# Antibody mutations at the interface with LSm6

The target is U6 snRNA-associated Sm-like protein LSm6: MSKRTNPTDFLKNIIGKPVLVKLNTGTDFRGILTMLDGFMNIALEHSEEYEGGVLKRKYGDAFIRGNNVLYLSAQKKV

The starting antibody Fv, with heavy (HC) and light (LC) chains each numbered sequentially: VH: QVQLVQSGAEVKKPGASVKVSCKAFGYIFTRYYIHWVRQAPGQGLEWVGWINALSGKTNYAQKFQGRVTMTRDTSISTAYMELSRLRSDDTAVYYCARFPDFFERRAIWGQGTMVTVSS VL: DIQMTQSPSSVSASVGDRVTIACRASESIEDLLNWYQQRPGKAPQLLIYAADNLASGVPSRFSGSGSGTDFTLTINSLQPEDFATYYCQQSYSTPLTFGGGTKLEIK

A model of the two together, with the target as the first chain:
Amino acid sequence: MSKRTNPTDFLKNIIGKPVLVKLNTGTDFRGILTMLDGFMNIALEHSEEYEGGVLKRKYGDAFIRGNNVLYLSAQKKV
Amino acid sequence: QVQLVQSGAEVKKPGASVKVSCKAFGYIFTRYYIHWVRQAPGQGLEWVGWINALSGKTNYAQKFQGRVTMTRDTSISTAYMELSRLRSDDTAVYYCARFPDFFERRAIWGQGTMVTVSS
Amino acid sequence: DIQMTQSPSSVSASVGDRVTIACRASESIEDLLNWYQQRPGKAPQLLIYAADNLASGVPSRFSGSGSGTDFTLTINSLQPEDFATYYCQQSYSTPLTFGGGTKLEIK
Repeated sequence: MSKRTNPTDFLKNIIGKPVLVKLNTGTDFRGILTMLDGFMNIALEHSEEYEGGVLKRKYGDAFIRGNNVLYLSAQKKV
Repeated sequence: QVQLVQSGAEVKKPGASVKVSCKAFGYIFTRYYIHWVRQAPGQGLEWVGWINALSGKTNYAQKFQGRVTMTRDTSISTAYMELSRLRSDDTAVYYCARFPDFFERRAIWGQGTMVTVSS
Repeated sequence: DIQMTQSPSSVSASVGDRVTIACRASESIEDLLNWYQQRPGKAPQLLIYAADNLASGVPSRFSGSGSGTDFTLTINSLQPEDFATYYCQQSYSTPLTFGGGTKLEIK
């Protein structure tokens, strides 16, 4: 088990991986992370938008401004 | 502790309206949707609709379109469902719920509000 | 609207048995299927979300599987507290829809 990783290294290690993004408005996204910067701006491919836990739309490529992001999580499914 | 607490049981006559309240505790109310689900006695679960607690945007099942209004008051973390022109087949327990999403490994349900419509 | 069909509508089983409950969607819902347990007089409680993810605090004897249109809930080694009604629910599109329920009774 890793002893410690600084926040910047953790964020870069999830590039190219499936992620889940919750927005401050309650809307969720999932997709493949292609870009993440120091302001939490996020680019996804194969992205999907959810409202109230219900699929609303599949976007493909999506860009999410960091100020709208509540949190970001790696999608962990064995 | 995260919970949803609903208003008490109601007895109504056909043609009346009912408004059920759902107060949220222990989380930031405006960051989640509230769903409403009903269950007639001895029957299964039926989705009524949802409201976005921040924006007030709603989505109603077509069966209830024109009779249901969902609102919220963010200052007291409370959602409301009003059903008008009540009929005897609207007799049910009405639940509010915060449904699971990909981040939350649990759902939160209110205790339910029995609405009885009888002559 | 997406119709959800559960089978069987009821099942009688003994403590220690393995029970499987099926849920079929009228069209593909991918993996966007939840399972709930409801005891008499209580609100439903989440067991499984997104087809096969165990909800927090749910015992490991519960498991879900499936994708597309065909889904199953499996309960290994039934316990006395597992005698309840079970519902599947799709979250793929509005209106959200539930299966008709499966009542699990003690034999």

All structures and binding outcomes here are computed predictions, untested by experiment.

## Around target T25, G52 and V54

Would L to K at HC position 54, with N to D at LC position 53, make the binder better? Probably, yes.

HC K54 rests against target T25, as the leucine does. LC N53 grazes target K77, whereas LC D53 makes no lasting contact. These contacts do not explain the gain, and neither mutation can be credited alone. Both are kept, and this mutant becomes the parent sequence.

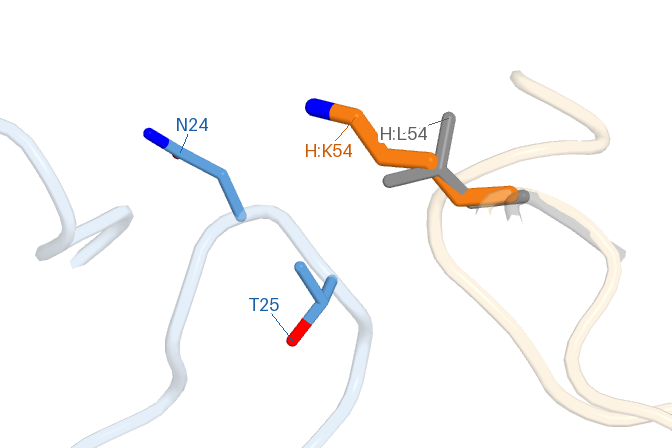
L to K at HC position 54 beside target N24 and T25, with the old side chain gray, the new one orange and target residues blue. Only one of the repeated predictions is pictured each time, with dashes for its possible hydrogen bonds; some don't hold up in repeat predictions, and the text doesn't count them.

What does L to N at LC position 96 do to target engagement? It probably weakens it greatly.

LC L96, in CDR-L3, lies against target V54. With asparagine, the complex cannot be modelled reliably. A polar amide is likely a poor partner for the nonpolar valine, so the leucine stays.

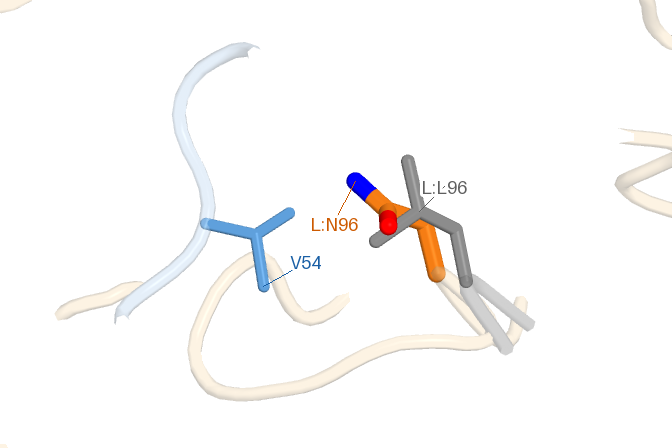
L to N at LC position 96, with target V54.

Where does a mutant with R to N at HC position 31 and Y to F at HC position 33 stand relative to the parent sequence? Behind it in predicted binding.

Both CDR-H1 residues keep their partners: HC N31 meets target L70, and HC F33 meets target E51 and G52. HC N31 also adds a backbone-to-backbone hydrogen bond with target G26, but HC H35 loses its packing against target G52. That loss or the missing tyrosine hydroxyl may be the cost. Neither mutation is kept.

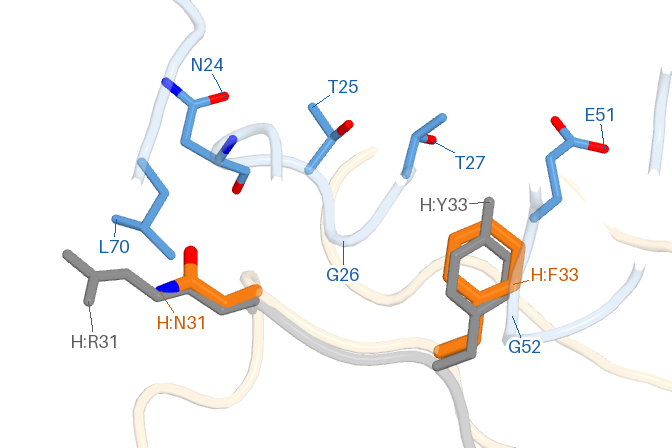
R to N at HC position 31 and Y to F at HC position 33, near target G26, E51, G52 and L70.

Is the mutant with H to S at HC position 35 a better binder than the parent sequence? No, it is predicted to be poorer.

HC H35 sits against target G52 and hydrogen-bonds to its backbone. The mutant has no dependable modelled placement and is dropped. Glycine offers only backbone to bind, and serine is probably too short to reach it.

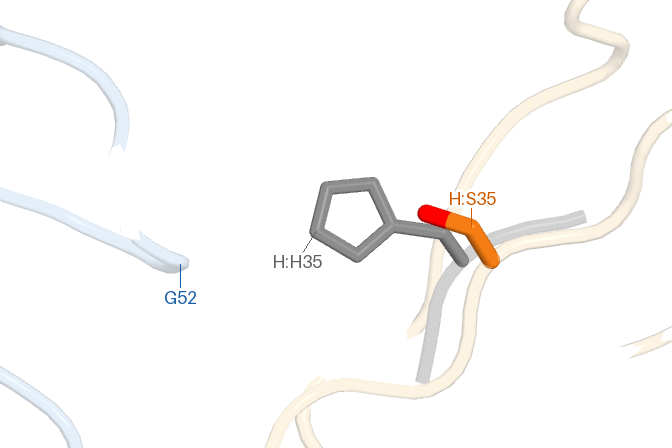
H to S at HC position 35, with target G52.

## The LC loops and CDR-H3

Would E to I at LC position 30, with S to N at LC position 91, improve the binder? Probably not; it looks worse.

LC E30 forms a salt bridge with target K58 while lying near the like-charged target E48. Isoleucine removes both interactions and only brushes target R30. LC N91 trades the serine's backbone-to-backbone hydrogen bond with target L55 for a bond to the backbone of target G53, and HC F102 gains contact with target D28. The new contacts apparently fail to repay the lost ones, and the parent sequence stands.

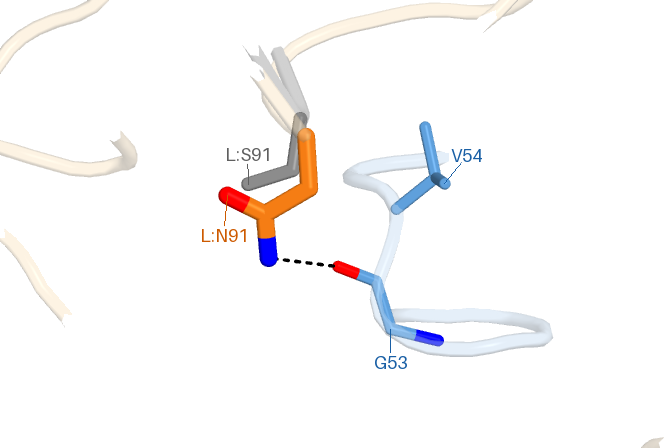
S to N at LC position 91, with target G53 and V54.

How does D to T at HC position 101 affect target engagement? It probably makes little difference.

HC D101, in CDR-H3, pairs with the positive target K22 but also sits near the negative target D28. Threonine only skims target D28 and G53, and HC H35 loses its packing on target G52. Removing an attraction and a repulsion together may roughly cancel out. The aspartate stays.

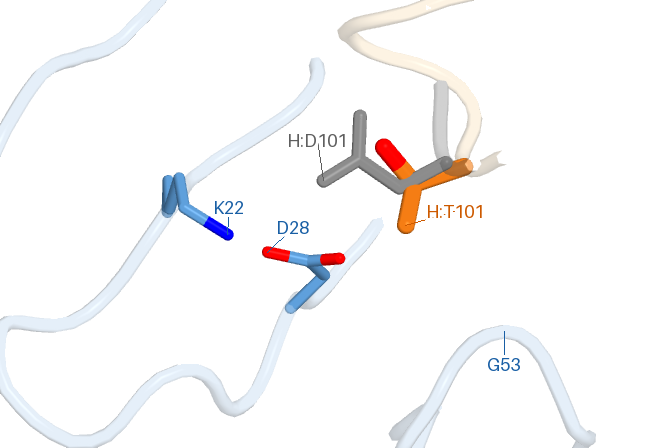
D to T at HC position 101, with target K22, D28 and G53.

Where do R to N at HC position 31 and F to P at HC position 102 leave the binder? Level with the parent sequence in predicted binding.

HC N31 still touches target L70. HC F102 covers target L20, R30 and Y50, of which proline keeps only L20. HC D101 loses both its charge interactions and HC F103 loses target L20, while LC L32 gains target L55. The contacts do not explain why so much loss is tolerated. The parent sequence is unchanged.

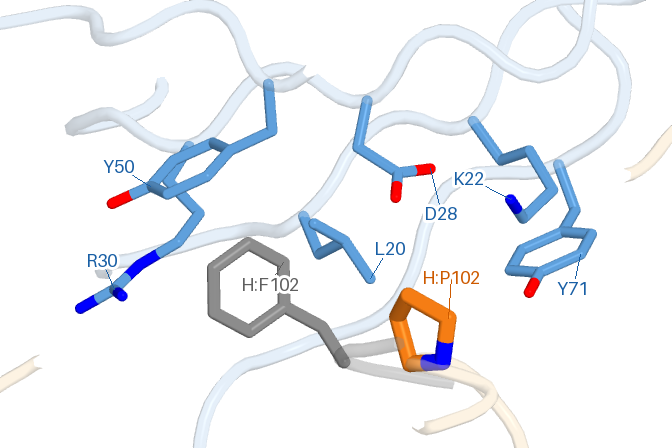
F to P at HC position 102, near target L20, R30 and Y50.

## Across the HC and LC loops

Does a mutant with H to L at HC position 35 and K to H at HC position 54 bind better than the parent sequence? No, it is expected to bind less well.

HC H54 keeps the contact with target T25. HC L35 loses the histidine's hold on target G52, although HC Y33 gains a hydrogen bond to target E51. Since serine also fares worse at HC position 35, losing that histidine is the likelier cause. Both mutations are dropped.

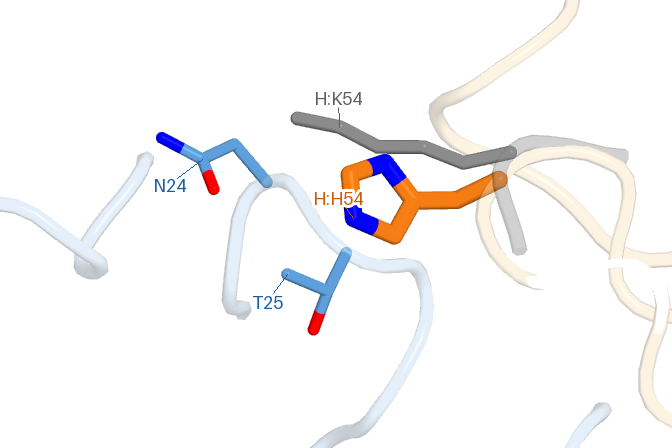
K to H at HC position 54, with target N24 and T25.

What happens to engagement with F to S at HC position 102 and L to F at LC position 32? It probably becomes much weaker.

In the parent sequence, both residues lean on target Y50, and HC F102 also covers target L20 and R30. No trustworthy complex emerges for this mutant, which is set aside. Serine may leave the patch poorly covered, or the new ring may crowd target Y50; the two effects cannot be separated.

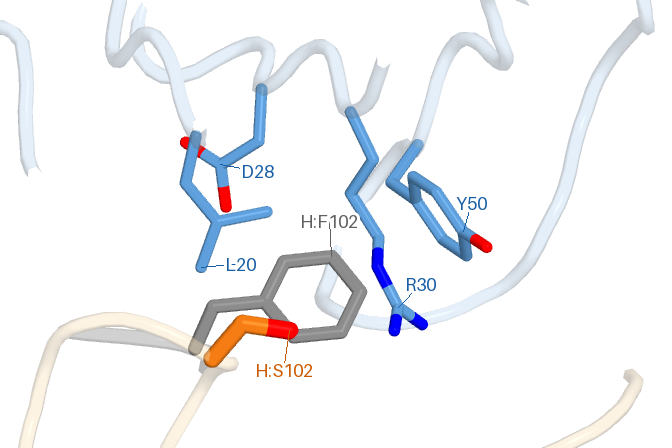
F to S at HC position 102, with target L20, D28, R30 and Y50.

Would Y to L at HC position 33 and W to N at HC position 50 make the binder better? Probably not; it looks far worse.

Both original rings lie against target E51, and HC Y33 also meets target G52. The mutant cannot be placed with confidence. Broad aromatic faces probably cradle this part of the target better than smaller side chains can, and both rings stay.

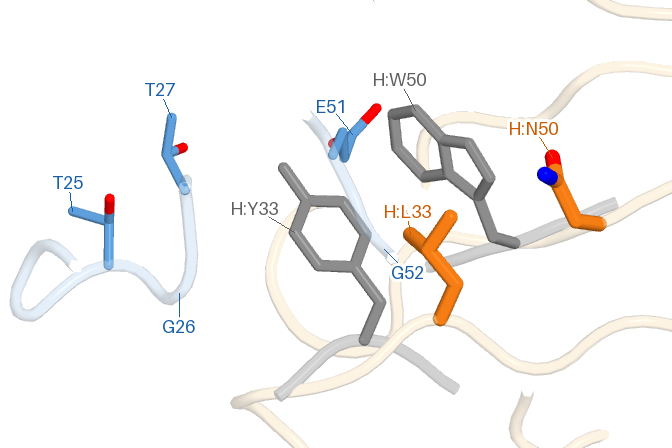
Y to L at HC position 33 and W to N at HC position 50, near target T25, E51 and G52.

How does a mutant with K to V at HC position 57 and S to L at LC position 91 compare with the parent sequence? It falls far behind in predicted binding.

HC K57 forms a salt bridge with target E51, despite the nearby positive target K56, and LC S91 bonds to target L55 through its backbone. The mutant's binding geometry is uncertain. Valine cannot make the salt bridge, and leucine may be too bulky for the backbones to meet. Neither is kept.

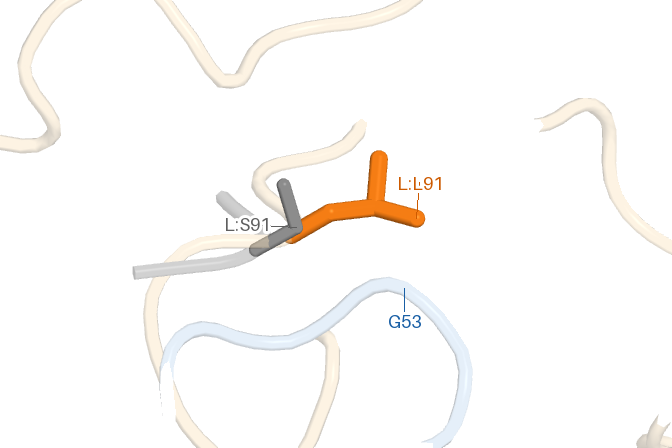
S to L at LC position 91, with target G53.

## Along target V54, L55 and K56

Is the mutant with L to V at LC position 96 a better binder than the parent sequence? Yes, it is predicted to be far better.

Like leucine, LC V96 touches target V54. Around it, LC S91 gains contact with target V54, LC L32 reaches target L55, and HC Y33 hydrogen-bonds to target E51. A shorter side chain may let the target settle closer, provided it stays nonpolar, as the asparagine mutant suggests. This mutant becomes the parent sequence.

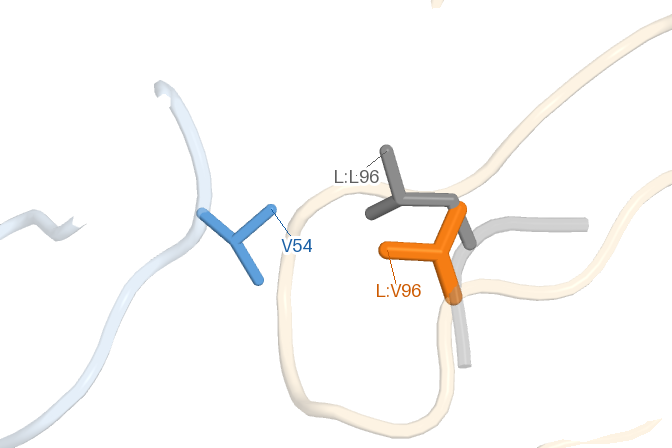
L to V at LC position 96, with target V54.

Would K to D at HC position 57, with Y to I at LC position 92, improve the binder? Probably not; it looks worse.

HC D57 loses the salt bridge to target E51. LC Y92 lies against target L55, whereas isoleucine only grazes target V54 and L55. LC V96 also loses target V54. These losses seem to outweigh a new hydrogen bond from HC K54 to the backbone of target N24, and the mutant is dropped.

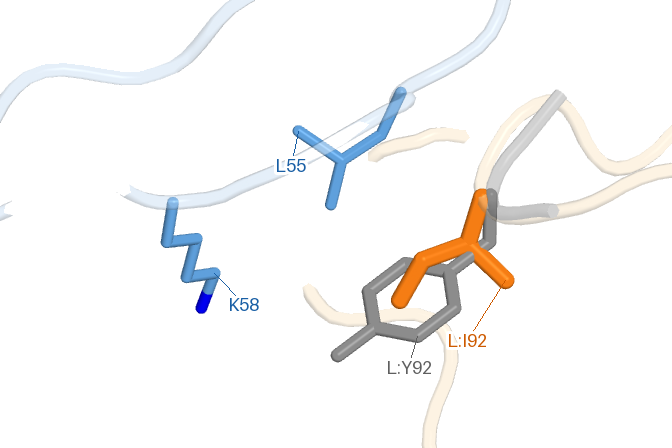
Y to I at LC position 92, with target L55 and K58.

## CDR-H3 and the other HC loops

What do Y to H at HC position 33 and D to Y at HC position 101 do to engagement? They probably weaken it.

HC H33 still touches target E51 and G52, but hydrogen-bonds to the backbone of target G26 instead of to E51. HC Y101 gives up the salt bridge with target K22, lies against target D28 and G52, and bonds to the latter's backbone. The backbone of HC R31 gains a bond to target K22. Added hydrogen bonds need not help, perhaps because they replace bonds to water. Neither mutation is kept.

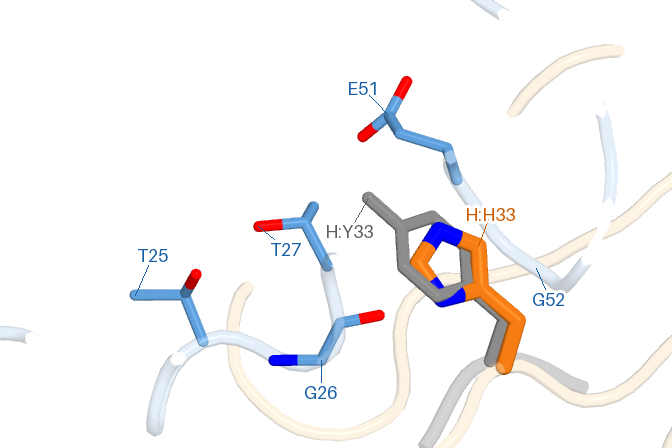
Y to H at HC position 33, near target G26, E51 and G52.

Where does a mutant with S to T at HC position 55 and F to L at HC position 102 stand? Ahead of the parent sequence in predicted binding.

HC S55 has no stable contact, whereas threonine, with its extra methyl group, reaches target T25. HC L102 keeps the phenylalanine's partners, target L20, R30 and Y50, while LC S91 loses contact with target V54. Either the added packing or a better leucine fit could explain the gain. Both mutations are kept.

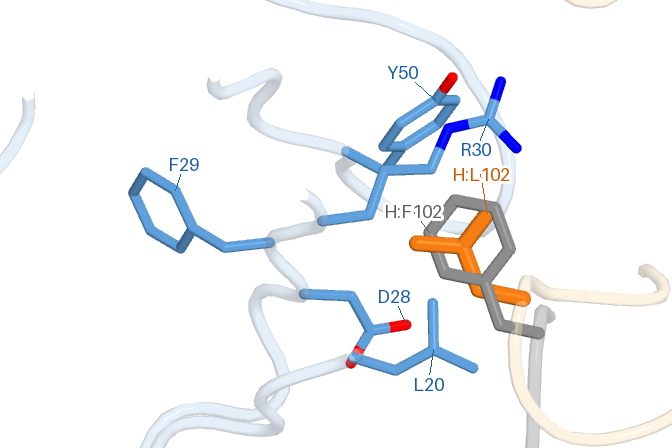
F to L at HC position 102, near target L20, R30 and Y50.

## The whole interface

The best design carries HC K54, T55 and L102 with LC D53 and V96, and its predicted binding is far better than the start's: VH: QVQLVQSGAEVKKPGASVKVSCKAFGYIFTRYYIHWVRQAPGQGLEWVGWINAKTGKTNYAQKFQGRVTMTRDTSISTAYMELSRLRSDDTAVYYCARFPDLFERRAIWGQGTMVTVSS VL: DIQMTQSPSSVSASVGDRVTIACRASESIEDLLNWYQQRPGKAPQLLIYAADDLASGVPSRFSGSGSGTDFTLTINSLQPEDFATYYCQQSYSTPVTFGGGTKLEIK

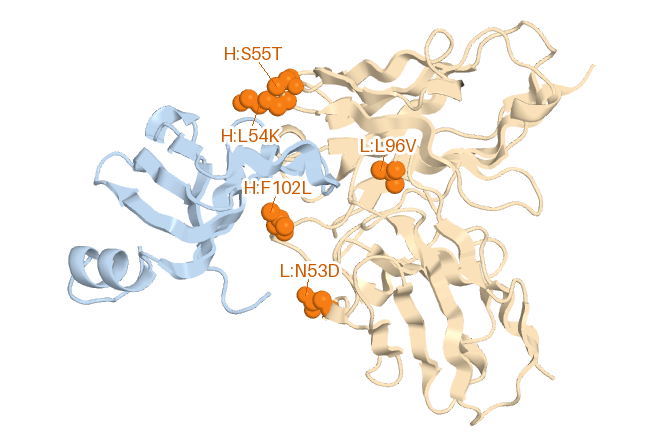
The final complex, with the target pale blue, the binder pale orange and side chains that differ from the start as orange spheres.

Around target E51 and G52, the predictions favor HC H35 for backbone hydrogen bonding, aromatic HC Y33 and W50, and positive HC K57. Along target V54 and L55, they favor a compact nonpolar residue at LC position 96, small LC S91 and aromatic LC Y92. The strands bearing target L20 and Y50 suit hydrophobic HC L102, HC F103 and LC L32, while HC T55 meets target T25. The evidence is clearest for HC position 35 and LC position 96; the other preferences rest on paired mutations or contacts alone.

The predictions argue against asparagine at LC position 96, replacing HC H35, stripping the rings beside target E51, and combinations that sacrifice the salt bridge to target E51 or K58.